Mutational analysis of a minibinder against HypA

The target was bacterial HypA, a hydrogenase maturation factor that helps deliver nickel to [NiFe] hydrogenases. The binding site combined a histidine-rich patch, a strand with accessible backbone groups and hydrophobic side chains, and loops bearing aromatic and charged residues.

Target sequence: MHEAAIIEDLIRQVLQEAEKNRLQKISIIYLTVGRLHHLVPQTMGELFDLMKSEFPIMAGAILQTEIRPVRFVCRSCGSETTAAAPSFSCPDCRSTDIRIVSGYELILASIEGEQNE

The starting binder, 76 residues long, had this sequence: SMKEKFINRVKELIQNTDLSAKEIAAKLGEEFPGMDKLLQIAKVLIRDYQEGYASFDIAISVIESNYDYFEEEMNQ

Modelled complex:
């Protein structure tokens, strides 16, 4: 499943960041996801809860997912549009010649946890 | 699977040819009929990659997510 692969990669990044910052326990993971990925925060949270069981450092961890909207610029007329759905035509000139400015983020924004001494 | 064949073909066309995003989308349309909405999105992402606005990994990941999204809609 594509979502499971994303969560596996997320967990790997979190473990690397926790080691870098000498964390003993992770409490919150902040994930920023562009809307183009079609990821549902509830589904992501459920998969994370299942997969985190193999990693005691994350036993109490909560995944918080922020969704960023799709924004694009029309290459023909220069208009910038925010779209709720993946519709890639300029509302001003109807061109499909666009450049995506945001909406494909897949970023571990931060983690919170308890440090070692 | 059909998804794996599609995604691997996208990667191959991007990495092993000098085709434009439009040409890649047209070729995918011939090889994988019935995917017009997915191919419209793929064309934009491939062009953004080719022009340096998106990484290869992000472009492929978004194309894969949209394959899953449109496949799920057709099965509903």
């Amino acid at each position: 499943m594509h979502e499971a692969a994303i969560i596996e990669d997320l967990i790997r990044q979190v473990l690397q960041e926790a080691e870098k910052n000498r964390l003993q326990k992770i409490s919150i993971i902040y994930l920023t996801v562009g809307r183009l990925h079609h990821l549902v925060p509830q589904t992501m949270g459920e998969l994370f809860d299942l997969m985190k069981s193999e990693f005691p450092i994350m036993a109490g961890a909560i995944l918080q997912t922020e969704i960023r909207p799709v924004r694009f610029v029309c290459r023909s007329c220069g208009s910038e549009t925010t779209a709720a759905a993946p519709s890639f035509s300029c509302p001003d000139c109807r061109s499909t010649d666009i450049r995506i400015v945001s909406g494909y983020e897949l970023i571990l924004a931060s983690i919170e946890g308890e440090q070692n001494e | 699977s059909m998804k794996e064949k599609f995604i691997n073909r996208v990667k191959e066309l991007i990495q092993n040819t000098d085709l434009s995003a439009k040409e890649i989308a047209a070729k995918l349309g011939e090889e994988f009929p019935g995917m017009d909405k997915l191919l419209q999105i793929a064309k934009v992402l491939i062009r953004d990659y080719q022009e340096g606005y998106a990484s290869f990994d992000i472009a492929i990941s978004v194309i894969e997510s949209n394959y899953d999204y449109f496949e799920e809609e057709m099965n509903q």

In the starting model, binder helix 3 lay against target residues Ile98 to Ile100 and reached Arg75, Phe88 and Asp97. The following binder loop met target Arg99 and Tyr104, and helix 4 covered target His2, Leu36, His37, His38 and Tyr104. All structures and outcomes were computed, and none was checked by experiment. Each variant was made from, and compared with, the best design up to that point, called the reference.

1. D68P+Y69F underperformed the starting design in silico. Binder Asp68, in helix 4, had only grazed target His2, and Pro68 made no lasting contact. Phe69 rested on target His38 as Tyr69 had. Proline lacks the backbone NH used in helical hydrogen bonding and may have disturbed helix 4, but its effect was not separated from that of removing the tyrosine hydroxyl. Neither mutation was kept.

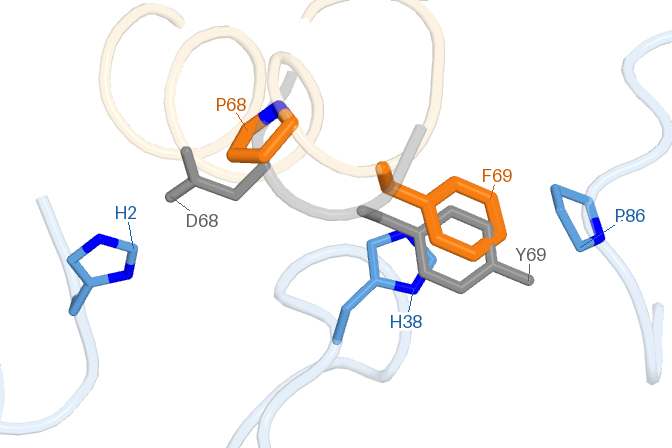
D68P+Y69F near target His2, His38 and Pro86, with old side chains in gray, new ones in orange and target residues in blue. Here and below, any dashes link polar atoms that lie close in one sampled model; a bond that most other predictions lack is treated as absent in the text.

2. A54L left the modelled interface about as good as before, and the starting design remained the reference. Ala54, in the binder loop between helices 3 and 4, had sat against target Tyr104, whereas the larger Leu54 only brushed it. The backbone hydrogen bond from binder Tyr53 to Tyr104 also disappeared. Added hydrophobic bulk thus brought no closer packing in this setting.

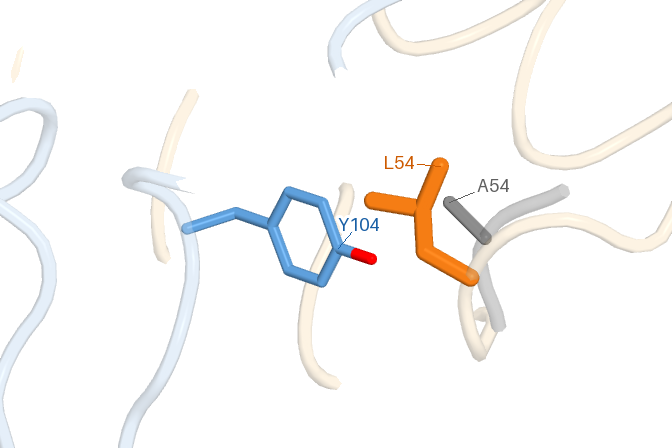
A54L beside target Tyr104.

3. D48N made the binder more likely to bind, by the model, and the variant became the reference. Asp48, in helix 3, had formed a salt bridge with target Arg75, leaned on Arg99 and hydrogen-bonded to the backbone of Ile100. Asn48 retained only the backbone bond, so the gain did not come from added contacts. A neutral amide is less costly to remove from water than a carboxylate and can both donate and accept hydrogen bonds, which may have suited a position pressed against a strand backbone.

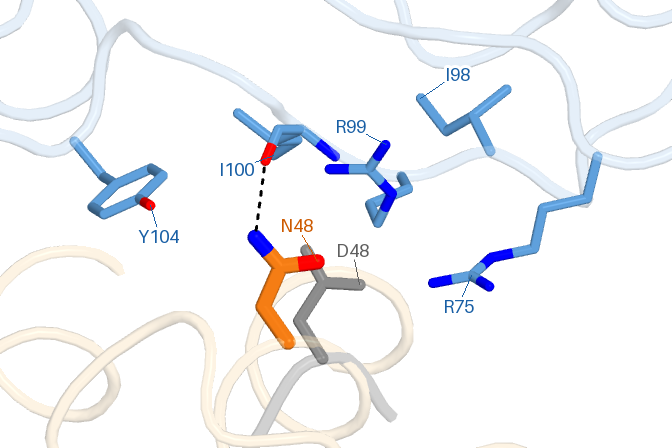
D48N with target Arg75, Ile98, Arg99, Ile100 and Tyr104.

4. With A42V, the modelled interface deteriorated, and the mutation was dropped. Neither alanine nor valine at this helix 3 position made sustained contact with the target. Elsewhere, binder Asn48 gained packing against target Ile100, while binder Glu64 lost its contact with target His2. These shifts did not clearly explain the result. Valine is β-branched and favors helices less than alanine does, so an indirect effect through the binder's own fold was possible.

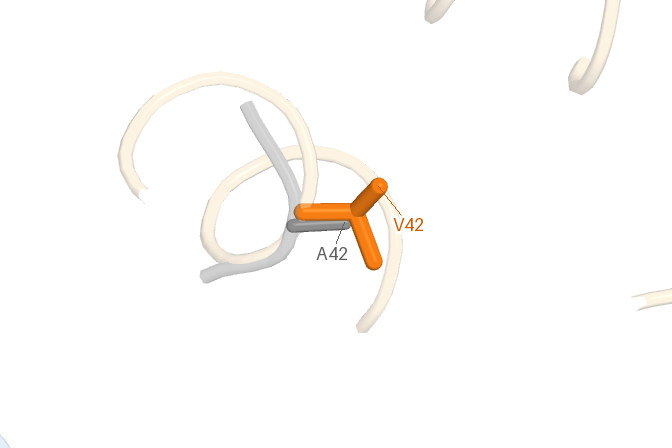
A42V, with no target residue near enough to be drawn.

5. R47E+A54I performed on a par with the reference in silico and was not adopted. Binder Arg47, in helix 3, had paired with target Asp97 while lying against the like-charged Arg75. Glu47 reversed the arrangement, forming a salt bridge with Arg75 while sitting near Asp97. Either charge therefore met both attraction and repulsion, which may have made the exchange an even one. In the loop, Ile54 kept contact with target Tyr104, although the backbone bond from binder Tyr53 to that residue was lost.

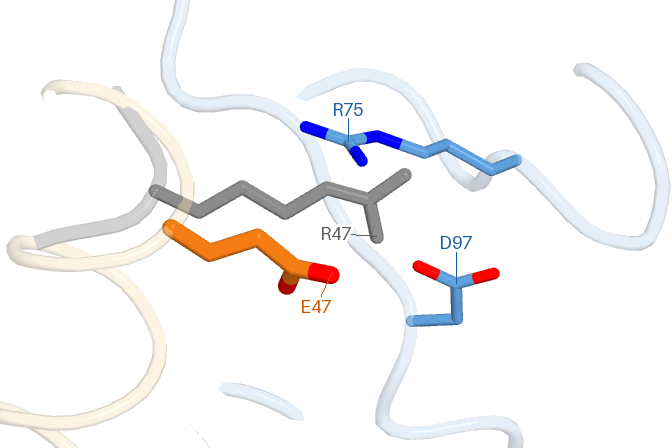
R47E with target Arg75 and Asp97.

6. N66V was far less likely to bind, by the model, and was rejected. Asn66, in binder helix 4, had hydrogen-bonded to the backbone of target Leu36 and to His38. With valine in its place, the binder could not be positioned reliably on the target. A valine side chain cannot form either bond, suggesting that these polar contacts helped to anchor helix 4.

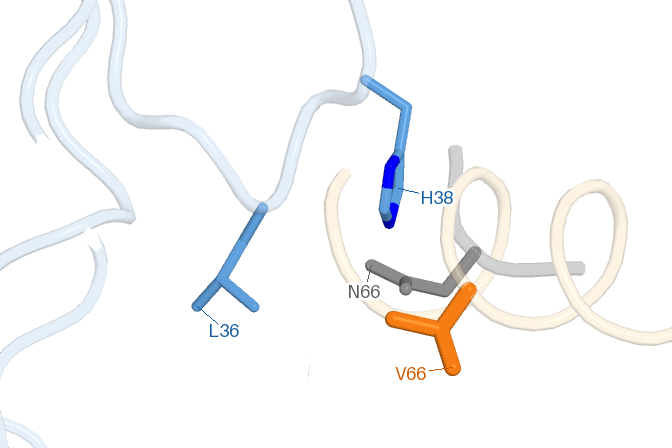
N66V alongside target Leu36 and His38.

7. N66S also underperformed by a wide margin in silico, yielding no trustworthy binding geometry. Serine can form hydrogen bonds, but it is shorter than asparagine and offers a hydroxyl in place of an amide. It probably could not bridge the target Leu36 backbone and His38 as Asn66 had. Polarity alone appeared insufficient at this position, and Asn66 was retained.

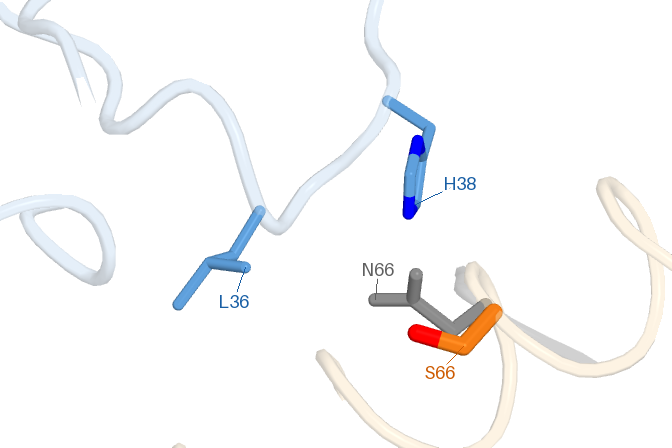
N66S near target Leu36 and His38.

8. A54D caused the modelled interface to deteriorate and was not kept. Binder Asp54 still lay against target Tyr104, but the backbone bond from binder Tyr53 to Tyr104 was gone. That loss alone was an unlikely cause, because the Leu54 and Ile54 variants had shared it without penalty. More plausibly, a short, charged side chain held against the aromatic residue gave up water without finding a partner to compensate.

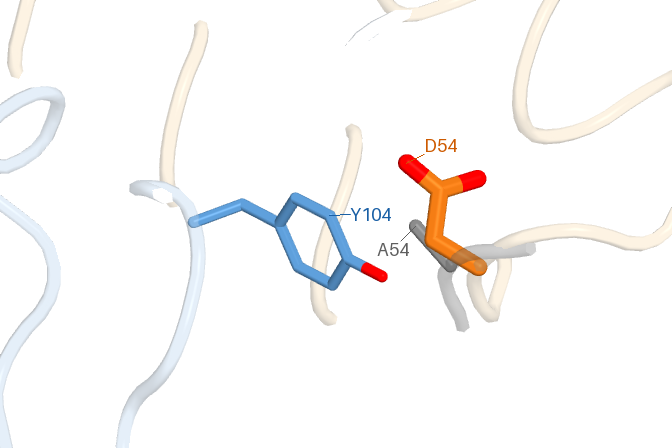
A54D next to target Tyr104.

9. S65Y made binding much less likely, by the model, and no dependable complex was predicted. Ser65, in binder helix 4, had nestled against target His37 while hydrogen-bonding to its backbone and to His2. Tyrosine also carries a hydroxyl, but at the far end of a large ring. It probably could neither fit this close approach nor reproduce the bonds made by serine, which stayed in the reference.

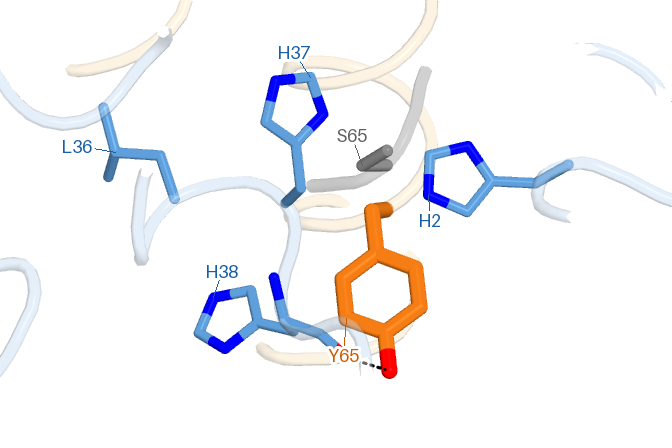
S65Y with target His2, Leu36, His37 and His38.

10. N48I underperformed severely in silico and was discarded. Binder Asn48 had hydrogen-bonded to the backbone of target Ile100, whereas Ile48 lay against target Phe88 in a differently docked complex. An isoleucine side chain has no polar group to offer the strand. The rearrangement suggested that the bond at position 48 helped set the register of helix 3, and that a new hydrophobic contact was a poor substitute.

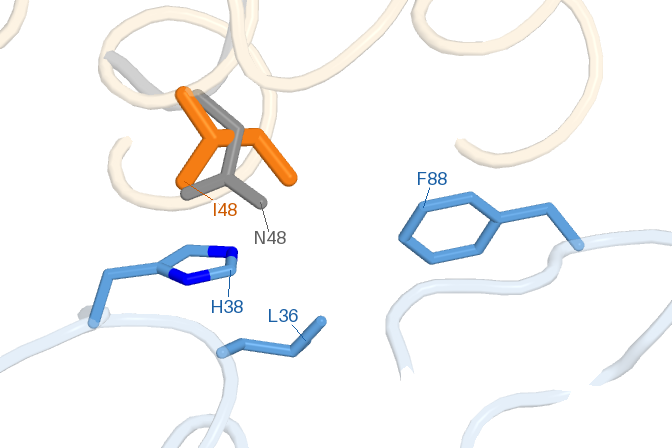
N48I with target Leu36, His38 and Phe88, the reference binder superimposed on the variant's pose.

11. With N48F+E64Q, the modelled interface deteriorated sharply, and the binder's placement became uncertain. Phe48 removed the amide that had bonded to the target Ile100 backbone and introduced a bulky ring. Gln64 neutralized a helix 4 glutamate that had touched target His2. The result with N48I made position 48 the likelier cause, although the two mutations were not tested separately. Both were dropped.

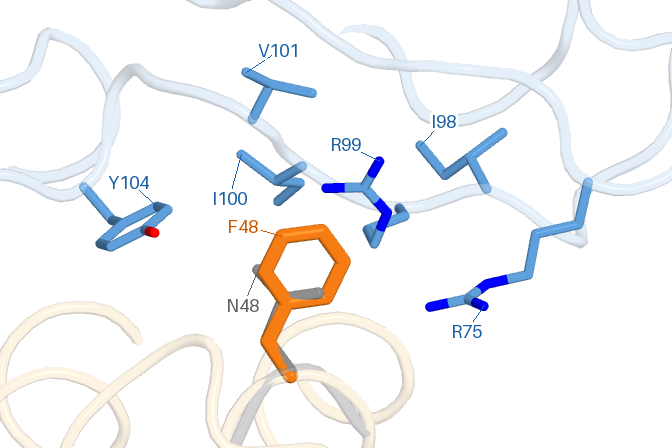
N48F overlaid on the reference pose, with target Arg75, Ile98 to Val101 and Tyr104.

12. E51M+N66D was much less likely to bind than the reference, by the model, and was set aside. No reliable pose was obtained. Met51, in helix 3, could not preserve the salt bridge between binder Glu51 and target Arg75. Asp66 matched asparagine in shape but lacked the NH2 group needed to donate a hydrogen bond to a backbone carbonyl, presumably that of target Leu36. This reading agreed with the other position 66 variants, but a contribution from E51M could not be excluded.

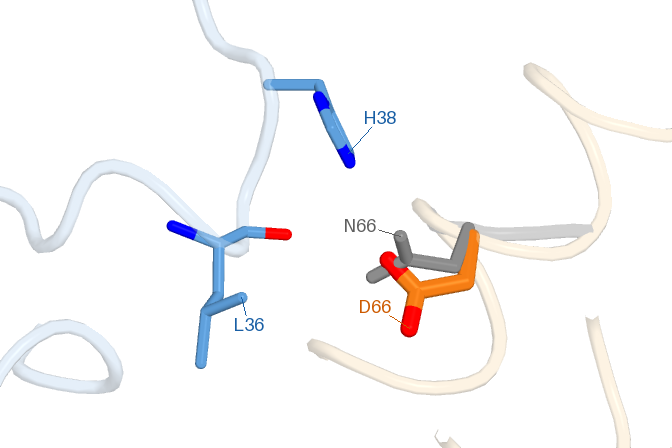
N66D overlaid on the reference pose, with target Leu36 and His38.

13. S65N underperformed in silico, so Ser65 was kept. Binder Asn65 preserved the bonds to target His2 and the His37 backbone, and added a hydrogen bond to His37 and packing against His2. However, binder Ser61 lost its backbone bond to His2, and binder Glu64 no longer touched that histidine. The larger side chain may have gained its contacts at the expense of its neighbors. Together with S65Y, this suggested that space at position 65 was limited.

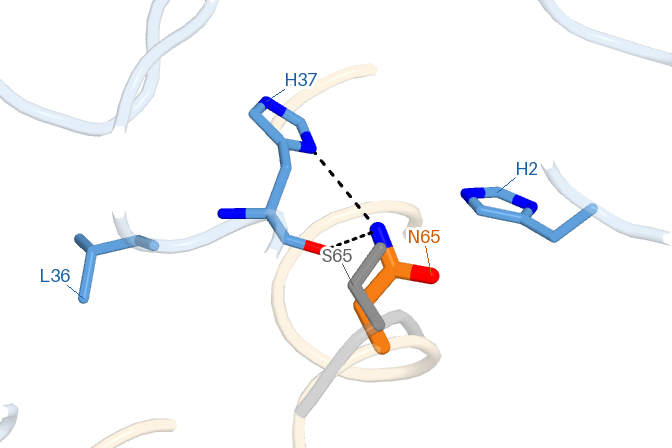
S65N beside target His2, Leu36 and His37.

14. E51K+Y69H led to a large deterioration of the modelled interface, with no credible docking, and was rejected. Lys51 put a positive charge where binder Glu51 had paired with target Arg75, close to Arg99. His69 replaced the helix 4 tyrosine that had rested on target His38 with a smaller, more polar ring. Repulsion from the arginines was a plausible cause, but neither mutation was examined alone.

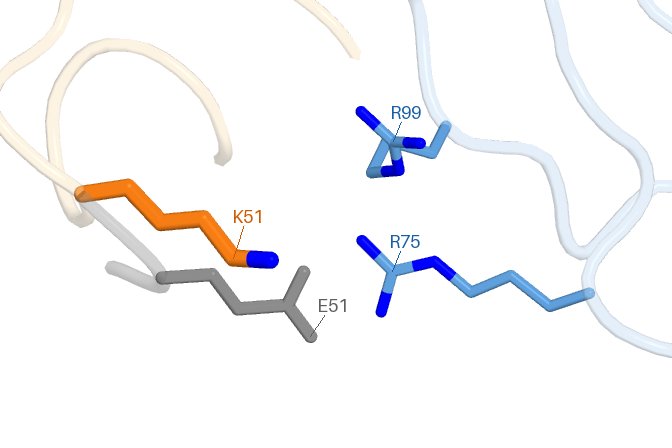
E51K with target Arg75 and Arg99.

15. I41F+N48R left the binder far less likely to bind, by the model, and without a well-defined position on the target. In helix 3 of the reference, Ile41 had contacted target Phe88 and Asn48 had bonded to the Ile100 backbone. Arg48 would have brought a long, positive side chain near target Arg75 and Arg99, while Phe41 might have crowded Phe88. Either could have contributed, and neither was carried forward.

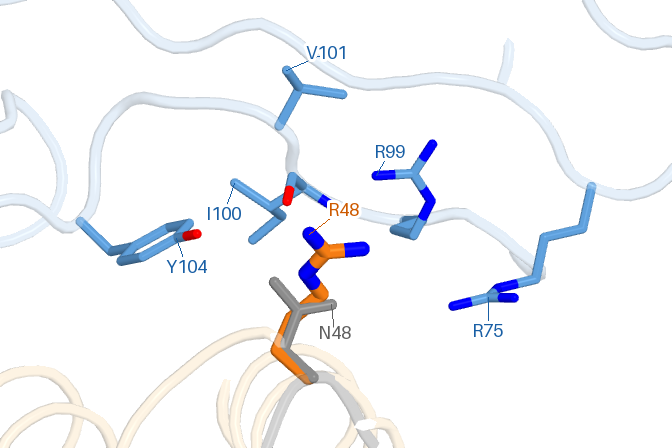
N48R overlaid on the reference pose, with target Arg75, Arg99, Ile100, Val101 and Tyr104.

16. V44I+N48F greatly underperformed the reference in silico and was not retained. Binder Val44, in helix 3, had fitted among target Phe88, Ile98 and Ile100, but the variant gave no complex certain enough for its contacts to be read. The effect of the extra carbon in Ile44 remained unknown. Every variant with a large or nonpolar residue at position 48 had fared very badly, so loss of the Asn48 bond to the strand offered a common explanation.

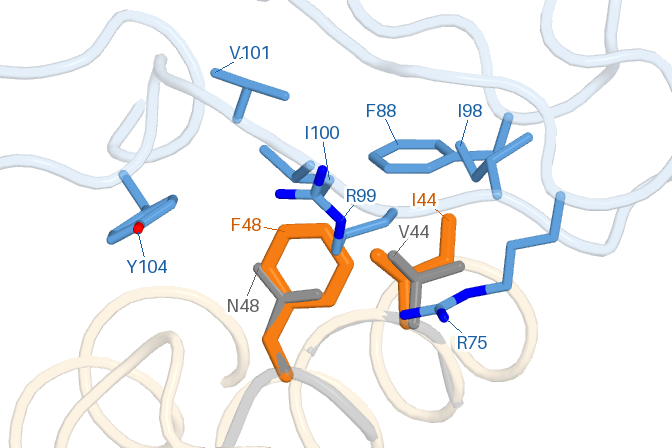
V44I+N48F overlaid on the reference pose, with target Arg75, Phe88, Ile98 to Val101 and Tyr104.

17. E51L was about as likely to bind as the reference, by the model, and did not replace it. Binder Leu51 exchanged the salt bridge with target Arg75 for packing against the same residue, and binder Asn48 gained a bond to the Ile98 backbone and contact with Ile100. Against this, binder Arg47 no longer leaned on Arg75, binder Tyr53 and Ala54 lost their contacts with target Tyr104, and binder Asp68 approached the like-charged target Glu3. The salt bridge therefore appeared replaceable, which pointed further toward N66D as the problem in variant 12.

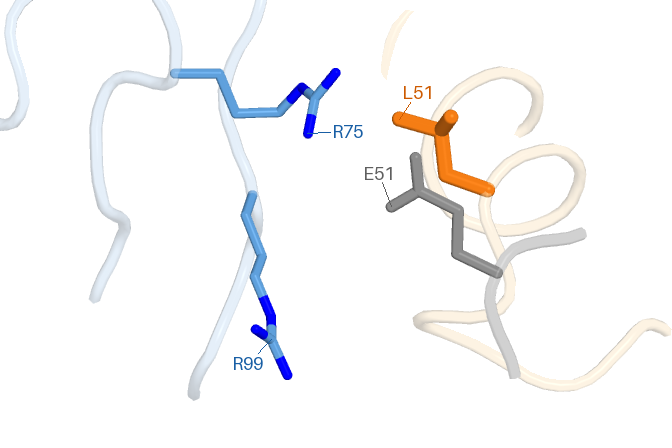
E51L near target Arg75 and Arg99.

18. A54L+I58E outperformed the reference in silico, and both mutations were kept. Leu54 in the loop and Glu58 in helix 4 each lay against target Tyr104, as their predecessors had. Along helix 3, binder Leu45 gained contact with target Phe88, and binder Arg47 and Asn48 gained hydrogen bonds to the backbones of target Thr96 and Ile98, respectively. Binder Val44 no longer touched Ile100, Arg47 no longer rested on Arg75, and the Tyr53 backbone bond to Tyr104 was lost. A small adjustment of helix 3 along the strand may thus have produced the gain. A54L alone had been neutral in the starting design, implicating I58E or the combination, but I58E was never tested alone.

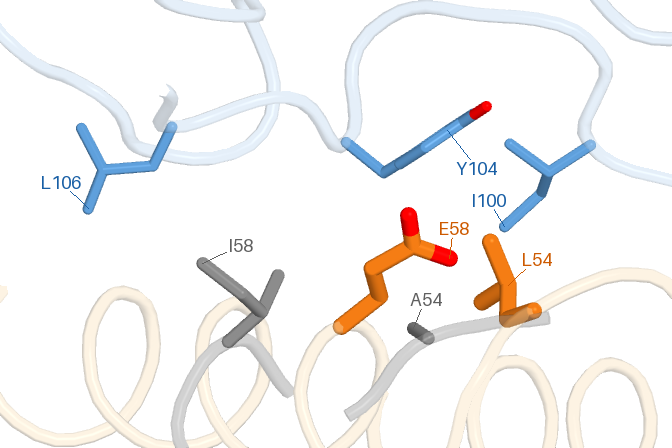
A54L+I58E with target Ile100, Tyr104 and Leu106.

The best design overall was variant 18, which carried D48N+A54L+I58E. It was far more likely to bind than the starting design, by the model, and its interface was predicted with confidence.

Final sequence: SMKEKFINRVKELIQNTDLSAKEIAAKLGEEFPGMDKLLQIAKVLIRNYQEGYLSFDEAISVIESNYDYFEEEMNQ

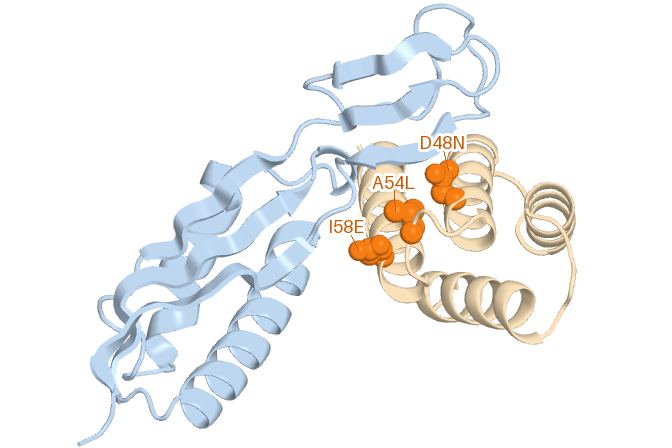
The whole final complex, with the target in pale blue, the binder in pale orange and the side chains changed by D48N+A54L+I58E as orange spheres.

Taken together, the predictions favored a binder that met the HypA backbone with short, neutral polar side chains. Binder Asn48 bonded to the strand at target Ile98 and Ile100, binder Asn66 bonded to the Leu36 backbone and His38, and the small binder Ser65 fitted against His2 and His37. Nonpolar packing surrounded these anchors: binder Ile41, Val44 and Leu45 gathered at target Phe88, binder Val62 met Leu36, His37 and Tyr104, and binder Tyr69 covered His38, although none of these positions was mutated alone. Beside target Tyr104, binder position 54 accepted nonpolar residues, and the best result came with Leu54 and Glu58 together. Salt bridges seemed less important, since variants with glutamate at binder position 47 or leucine at 51 held level.

The predictions disfavored replacing binder Asn66, enlarging Ser65, placing a large or nonpolar residue at position 48, and introducing aspartate at 54 or valine at 42. On the weaker evidence of paired mutations, they also argued against proline in helix 4 and against positive charge at binder positions 48 and 51, which faced target Arg75 and Arg99.